# Nanobody mutants against an ACB domain-containing protein

The target is a eukaryotic ACB domain-containing protein.

Target sequence: MVSQTEFEQAAATIKTITSGPTNEELLLLYSLYKQATVGDVNTDQPSIFNMKERAKWDAWKEKEGMSKEDAMEQYVALVNELVQKYKK

Starting nanobody, numbered sequentially along the chain: EVQLVESGGGLVQPGGSLTLSCAASGFTVSTHDMAWYRQAPGKKRELVAGITIRGRTGYMDSVKGRFTISRDNAKNSVYLQMNSLRAEDTAVYYCATVILELEDGLINDFPLWGQGTLVTVSS

Modelled complex:
Amino acid sequence: MVSQTEFEQAAATIKTITSGPTNEELLLLYSLYKQATVGDVNTDQPSIFNMKERAKWDAWKEKEGMSKEDAMEQYVALVNELVQKYKK
Amino acid sequence: EVQLVESGGGLVQPGGSLTLSCAASGFTVSTHDMAWYRQAPGKKRELVAGITIRGRTGYMDSVKGRFTISRDNAKNSVYLQMNSLRAEDTAVYYCATVILELEDGLINDFPLWGQGTLVTVSS
């Protein structure tokens, strides 16, 4: 299990990445952050006509049921992976 | 650079059919929500059809049952099949998506549009 401090450190570390991650990686990063900090989706699904919000919400919805602790752990692992892959 | 290029527009009679194509470069269509918009002279641009990453589709009411959005991942392209065309379908049609980016630890987004392709439905 990762600590709150480790999670916060990962969130600060992601700022070292300026470019490179794919859309899939960015949606996964977003979804795990929301699941770790908020938990399950707590808003209605945006219309398909609201393209800016729909893909992000759908990605977050896919994490529904995952514990905040598990989402924190996966977030930290993803950040470490992305930093190694894209760090300048 | 990311780019969308529409093709397939033209002049067609009422009741006719036309297939629009949208070729993407610099990104993969299967990993983005994709949409077709249209804009008639003097009107605001409106969403006609959309397809989500997971393959769910949506349509504006006036085209439902007549238009079909689809994608072909092997060709990195999105299509709009337009059947039973009417004069009110006359417009420039645009392919569009939203591109995500990471900036200072935040997920930002911006729209990406193609150049458009003209569809004219006239007797």
């Amino acid at each position: 299990m990762v600590s709150q401090t480790e999670f916060e450190q990962a969130a600060a570390t992601i700022k070292t990445i300026t470019s490179g991650p794919t859309n899939e990686e960015l949606l996964l990063l977003y979804s795990l952050y929301k699941q770790a900090t908020v938990g399950d989706v707590n808003t209605d699904q945006p219309s398909i006509f609201n393209m800016k919000e729909r893909a992000k919400w759908d990605a977050w919805k896919e994490k529904e049921g995952m514990s905040k602790e598990d989402a924190m752990e996966q977030y930290v692992a993803l950040v470490n992976e992305l930093v190694q892959k894209y760090k300048k | 650079e990311v780019q969308l290029v529409e093709s397939g527009g033209g002049l067609v009679q009422p009741g006719g059919s036309l297939t629009l194509s949208c070729a993407a470069s610099g990104f993969t269509v299967s990993t983005h929500d994709m949409a077709w918009y249209r804009q008639a002279p003097g009107k605001k641009r409106e969403l006609v059809a959309g397809i989500t990453i997971r393959g769910r589709t949506g349509y504006m009411d006036s085209v439902k049952g007549r238009f079909t959005i689809s994608r072909d991942n092997a060709k990195n392209s999105v299509y709009l099949q337009m059947n039973s065309l009417r004069a009110e379908d006359t417009a420039v049609y645009y392919c569009a998506t939203v591109i995500l980016e990471l900036e200072d630890g935040l997920i930002n987004d911006f729209p990406l549009w193609g150049q458009g392709t003209l569809v004219t439905v006239s007797s």

Every structure and binding effect here is computed rather than measured.

## P111L

The binder's Pro111, in CDR3, has no lasting contact with the target. Does P111L make the association less stable? No, it is predicted to become more stable, and the replacement is kept. Leu111 grazes target Met51 and Lys52, while binder Met60 now rests against target Phe49. Extra nonpolar contact or a freer backbone may be responsible.

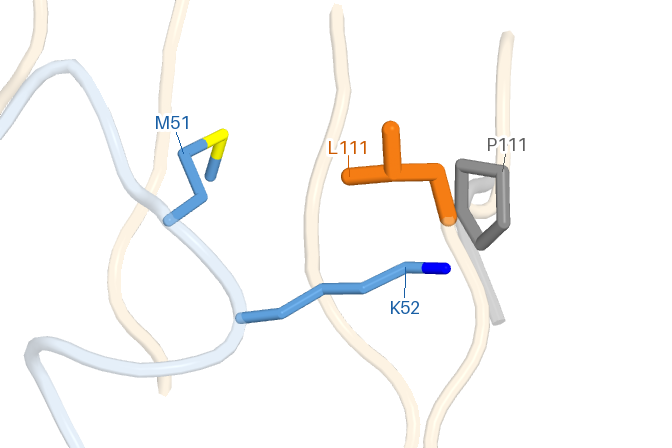
P111L beside target Met51 and Lys52, with the old side chain gray, the new one orange and target residues blue. Throughout, dashed lines are the polar contacts of just the one model drawn; the text goes by what most predictions agree on, which may be fewer bonds.

## H32L

In CDR1, His32 lies against target Asn23. What happens to binding if we go with H32L? Predicted binding gets much weaker. Leucine still meets Asn23, but that polar amide probably prefers a neighbour capable of hydrogen bonding.

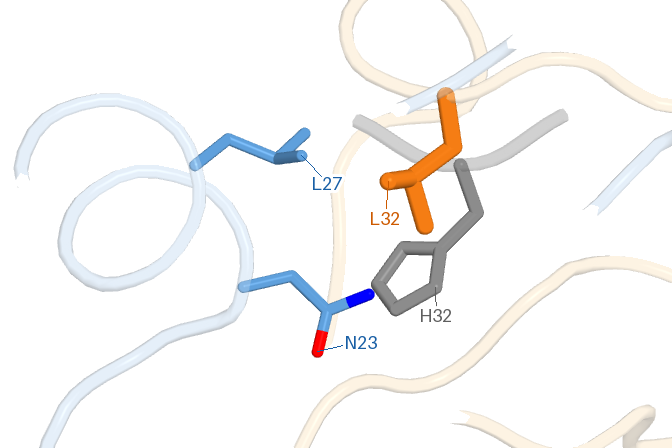
H32L with target Asn23 and Leu27.

## D33W/T57V

Asp33 in CDR1 brushes target Met51, Arg54 and Ala55, and Thr57 in CDR2 grazes target Ile48. What does D33W/T57V do to binding? It greatly weakens modelled binding. Tryptophan presses more closely on the same three residues, while valine's contact stays faint. Losing an acid near target Arg54 may hurt, though neither replacement is tested alone.

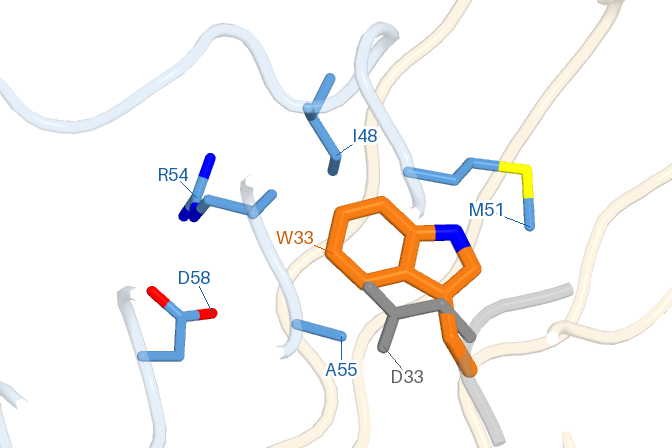
D33W with target Ile48, Met51, Arg54, Ala55 and Asp58.

## L100I

CDR3's Leu100 nestles against target Asn23, Leu26 and Leu27. How would you characterise the effect of L100I? Unfavourable: computed binding suffers. Isoleucine keeps all three neighbours and adds a backbone hydrogen bond to Asn23, so the contacts do not explain the loss. Branching nearer the backbone may fit less well.

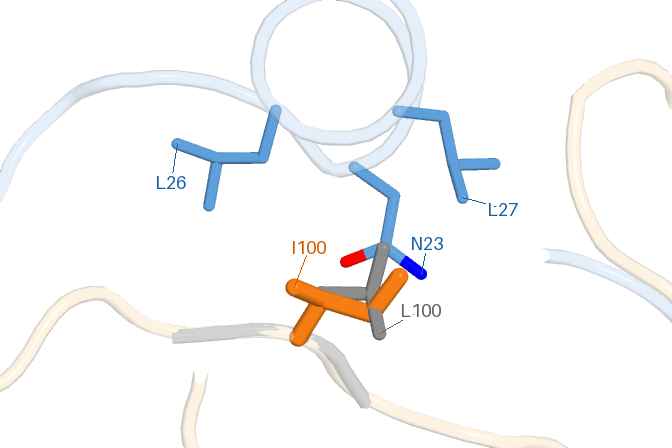
L100I with target Asn23, Leu26 and Leu27.

## D33V/Y59M/L100H

Binder Asp33 and Leu100 sit as just described, and Tyr59 in CDR2 skims target Phe49. Is the D33V/Y59M/L100H mutant likely to gain or lose affinity? It is predicted to lose affinity. Val33 leans on target Met51 and Ala55, Met59 remains peripheral, and His100 keeps leucine's neighbours, with a backbone hydrogen bond to target Asn23. A polar ring beside two target leucines could be part of the cost.

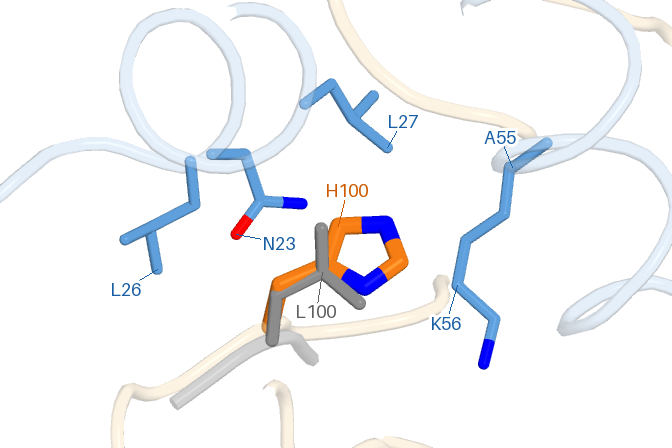
L100H with target Asn23, Leu26, Leu27, Ala55 and Lys56.

## D33F/A96V/L100S

Binder Asp33 and Leu100 change again, along with CDR3's Ala96, which just reaches target Met51. Does D33F/A96V/L100S make the association less stable? Yes, far less stable in the model. Phe33 contacts target Ile48, Met51 and Arg54, and Val96 stays marginal. Ser100 hydrogen-bonds to target Asn23 but gives up Leu26 and Leu27, a hydrophobic loss that plausibly outweighs the gains.

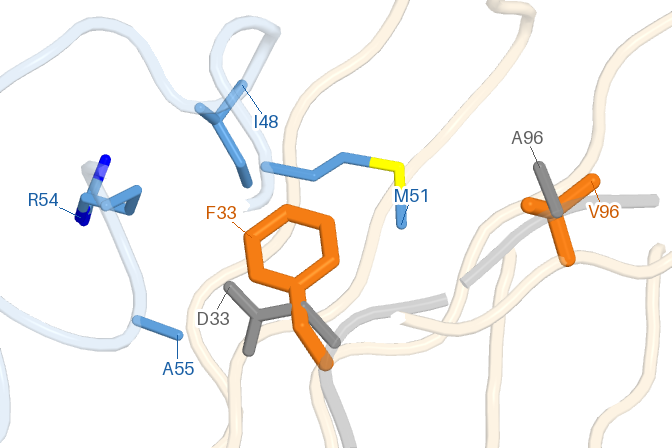
D33F/A96V with target Ile48, Met51, Arg54 and Ala55.

## T52L/R54N/G105Q

In CDR2, Thr52 touches target Ile48 and Arg54, and the binder's own Arg54 forms a salt bridge with target Glu62. CDR3's Gly105 skims target Ile14 and Lys15. What happens with T52L/R54N/G105Q? Predicted binding gets much weaker. Leu52 retains only Ile48, Gln105 meets target Tyr33, and Asn54 finds no regular partner. The missing salt bridge is a likely contributor.

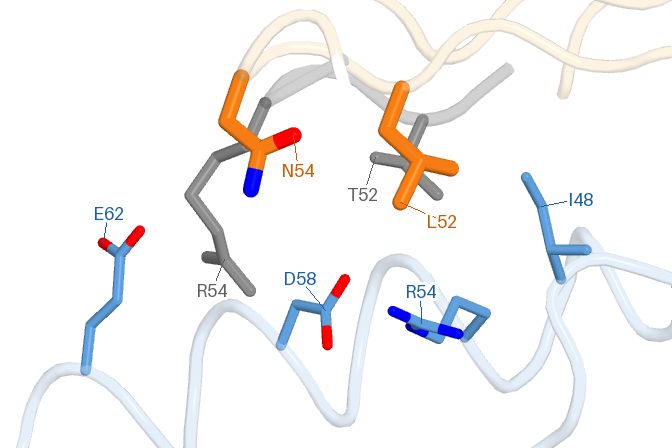
T52L/R54N with target Ile48, Arg54, Asp58 and Glu62.

## H32N/N108I

Binder His32 adjoins target Asn23, whereas CDR3's Asn108 makes no persistent contact. What does H32N/N108I do to binding? It strengthens predicted binding, and both replacements join P111L in the best design so far. Asn32 stays against Asn23, and Ile108 still lacks a steady partner. A small amide may suit Asn23 where leucine does not, but an indirect contribution from Ile108 is also possible.

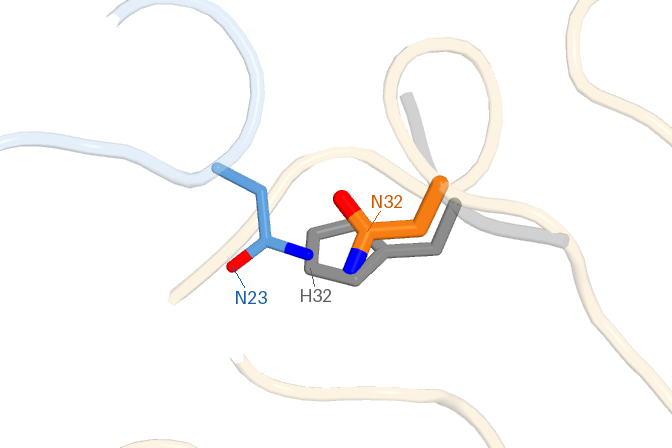
H32N with target Asn23.

## G58Y/L111F

Gly58 in CDR2 lightly touches target Ile48 and Phe49, as binder Leu111 does target Met51 and Lys52. How would you characterise G58Y/L111F? Unfavourable: modelled binding suffers. Tyr58 settles on Ile48, Phe111 tightens its contacts, and binder Thr31 gains target Thr22 and Glu24. However, binder Leu47, Thr52 and Met60 lose target Met51, Ile48 and Phe49, respectively, suggesting that the added bulk shifts the fit.

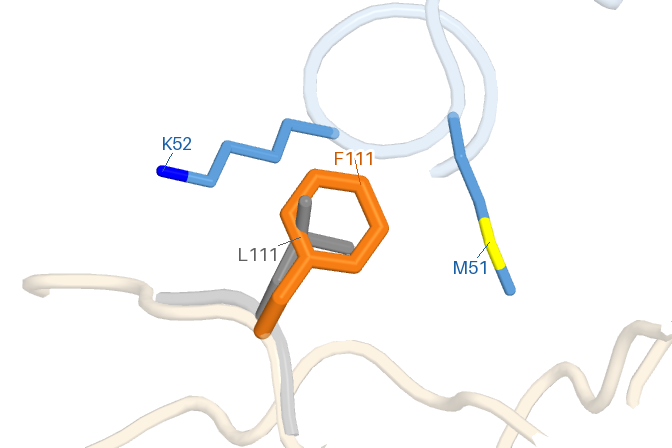
L111F with target Met51 and Lys52.

## E101V

CDR3's Glu101 only grazes target Leu26. Is the E101V mutant likely to gain or lose affinity? Likely neither: predicted affinity roughly holds, and the replacement is not kept. Valine's contact is equally faint, so this side chain probably matters little.

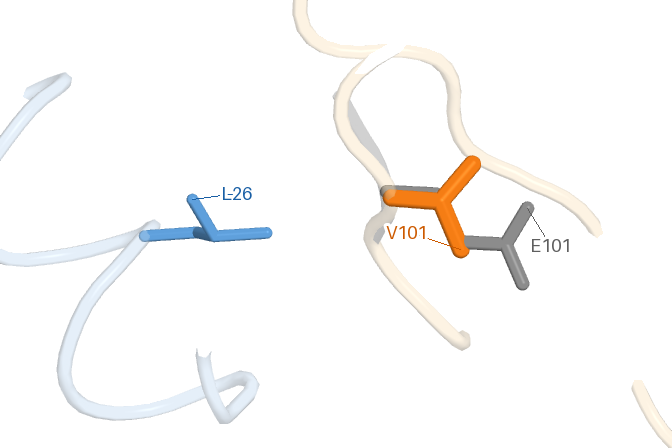
E101V with target Leu26.

## Y59V/D109Y

Binder Tyr59 skims target Phe49. Asp109 in CDR3 rests on target Lys52 and forms a salt bridge with Lys56, close to the like-charged Glu53. Does Y59V/D109Y make the association less stable? Yes, it is predicted to be far less stable. The mutant cannot be placed reliably on the target, so contacts offer no explanation.

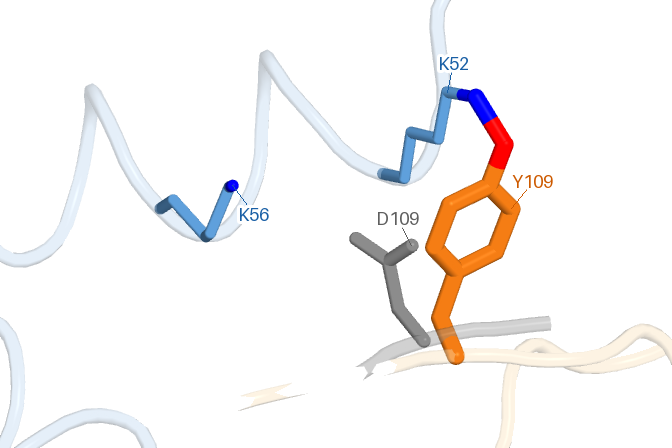
D109Y with target Lys52 and Lys56.

## A35G/V98E

Ala35 in CDR1 and Val98 in CDR3 both press on target Met51. Val98 also touches target Lys52 and makes a backbone hydrogen bond to Asn23. What happens if we go with A35G/V98E? Computed binding gets much weaker. Gly35 scarcely reaches Met51, and Glu98 loses it while keeping the other contacts. Stripping nonpolar cover from this methionine is the probable cost.

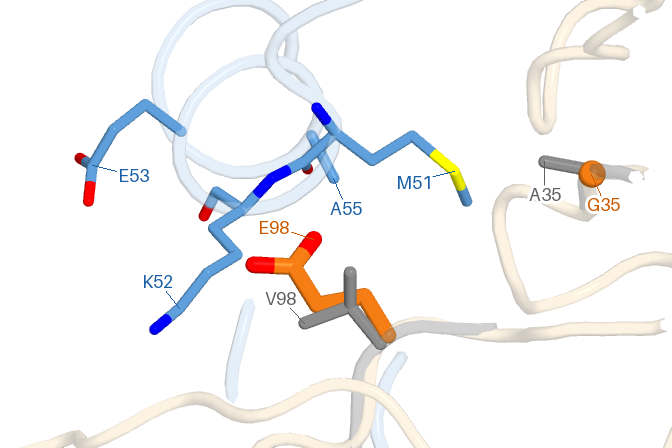
A35G/V98E with target Met51, Lys52, Glu53 and Ala55.

## M34E/R56Y/D104I

CDR1's Met34 brushes target Met51, CDR2's Arg56 sits near the like-charged target Arg54, and CDR3's Asp104 grazes target Lys15. What does M34E/R56Y/D104I do to binding? It sharply weakens predicted binding. All three new residues make only glancing contacts, and binder Ile107 loses target Leu26. Position 34 usually faces a nanobody's core, so a charge there may disturb the fold.

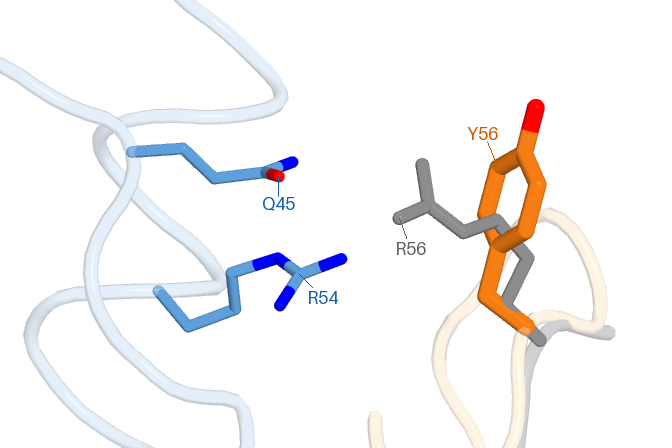
R56Y with target Gln45 and Arg54.

## G58V

Binder Gly58 lies at the edge of target Ile48 and Phe49. How would you characterise G58V alone? Strongly unfavourable: modelled binding suffers badly. Valine meets Ile48, but binder Thr52 loses that residue and binder Leu47 loses target Met51. The same losses accompany tyrosine here, suggesting there is little room for a side chain.

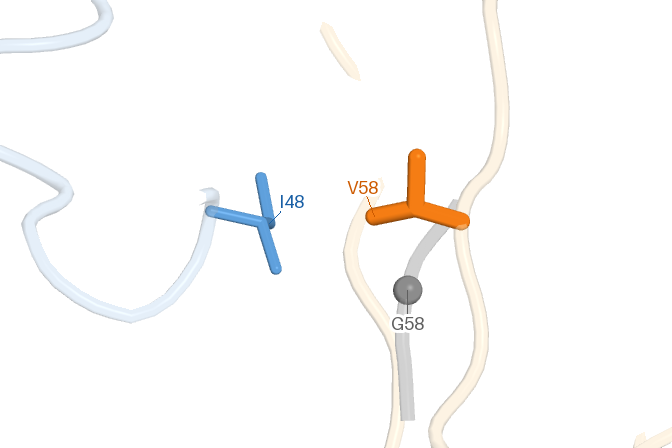
G58V with target Ile48.

## G58V/L100Y

Binder Gly58 now changes together with Leu100, the partner of target Asn23, Leu26 and Leu27. Is the G58V/L100Y mutant likely to gain or lose affinity? It is expected to lose a great deal. Tyr100 keeps those partners, reaches target Ala55 and Lys56, and hydrogen-bonds to the Lys52 backbone. Val58 presses on target Ile48 and Phe49, and binder Leu47 again loses target Met51. Valine alone could account for a large drop.

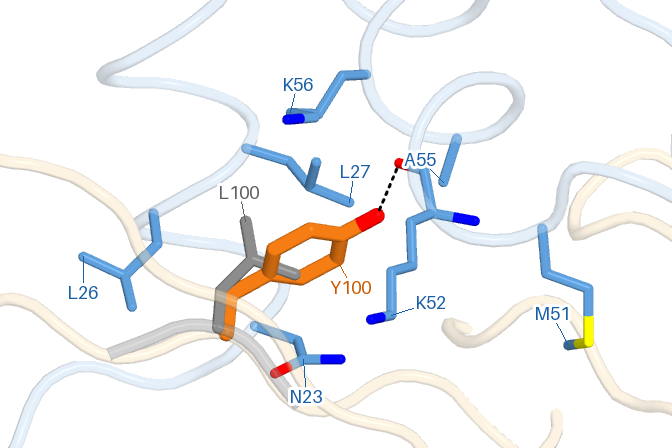
L100Y with target Asn23, Leu26, Leu27, Lys52, Ala55 and Lys56.

## R56G/E101R/D109W

Binder Arg56 lies near target Arg54, and binder Glu101 grazes target Leu26. Binder Asp109 touches target Lys52 and pairs with Lys56, near Glu53. Does R56G/E101R/D109W make the association less stable? No, it is predicted to become more stable, and all three replacements are kept.

Trp109 spreads across target Leu27, Tyr30, Ala55 and Lys56, while Gly56 has no steady partner and Arg101 stays peripheral. Binder Phe27 gains target Asn23 and binder Thr28 hydrogen-bonds to target Glu24, although some other contacts with Asn23 and Ile48 lapse. Burying the broad indole ring and relieving like-charge repulsion may outweigh the lost salt bridge, but no replacement can be credited alone.

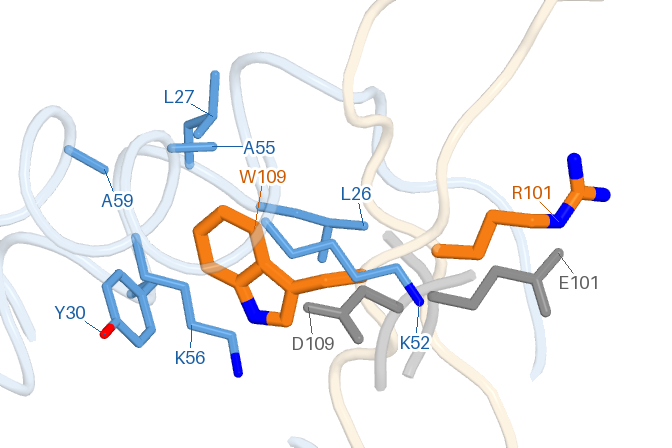
E101R/D109W with target Leu26, Leu27, Tyr30, Ala55 and Lys56.

## H32N/R56G/E101R/N108I/D109W/P111L

The best design overall carries these six replacements. Its interface is modelled with confidence, and its predicted binding is far better than that of the starting nanobody.

Final sequence: EVQLVESGGGLVQPGGSLTLSCAASGFTVSTNDMAWYRQAPGKKRELVAGITIRGGTGYMDSVKGRFTISRDNAKNSVYLQMNSLRAEDTAVYYCATVILRLEDGLIIWFLLWGQGTLVTVSS

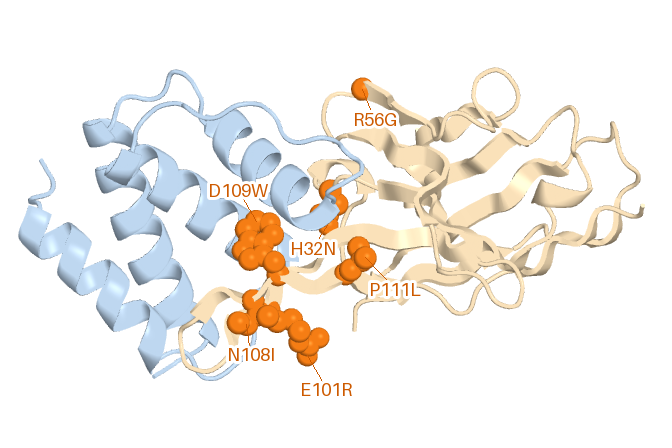
The final complex, with the target pale blue, the binder pale orange and side chains that differ from the start as orange spheres.

What, then, does this target want from a binder? The predictions favour nonpolar cover for two patches. Binder Ala35, Tyr37, Leu47 and Val98 surround target Met51, with Leu47 and Met60 covering target Phe49. Binder Leu100, Leu102, Ile107 and Trp109 cover the area around target Leu26, Leu27 and Tyr30.

They also favour polar partners for polar sites: binder Asn32 for target Asn23, binder Thr28 and Thr31 for target Glu24, and binder Arg54 for target Glu62.

On the binder, they argue against bulk at position 58, leucine at 32 and isoleucine at 100. With less certainty, since these come in combinations, they disfavour hydrophobic residues at 33, acids at 34 or 98, and polar residues at 100. A larger side chain's extra contacts seem worthwhile only where there is room for it.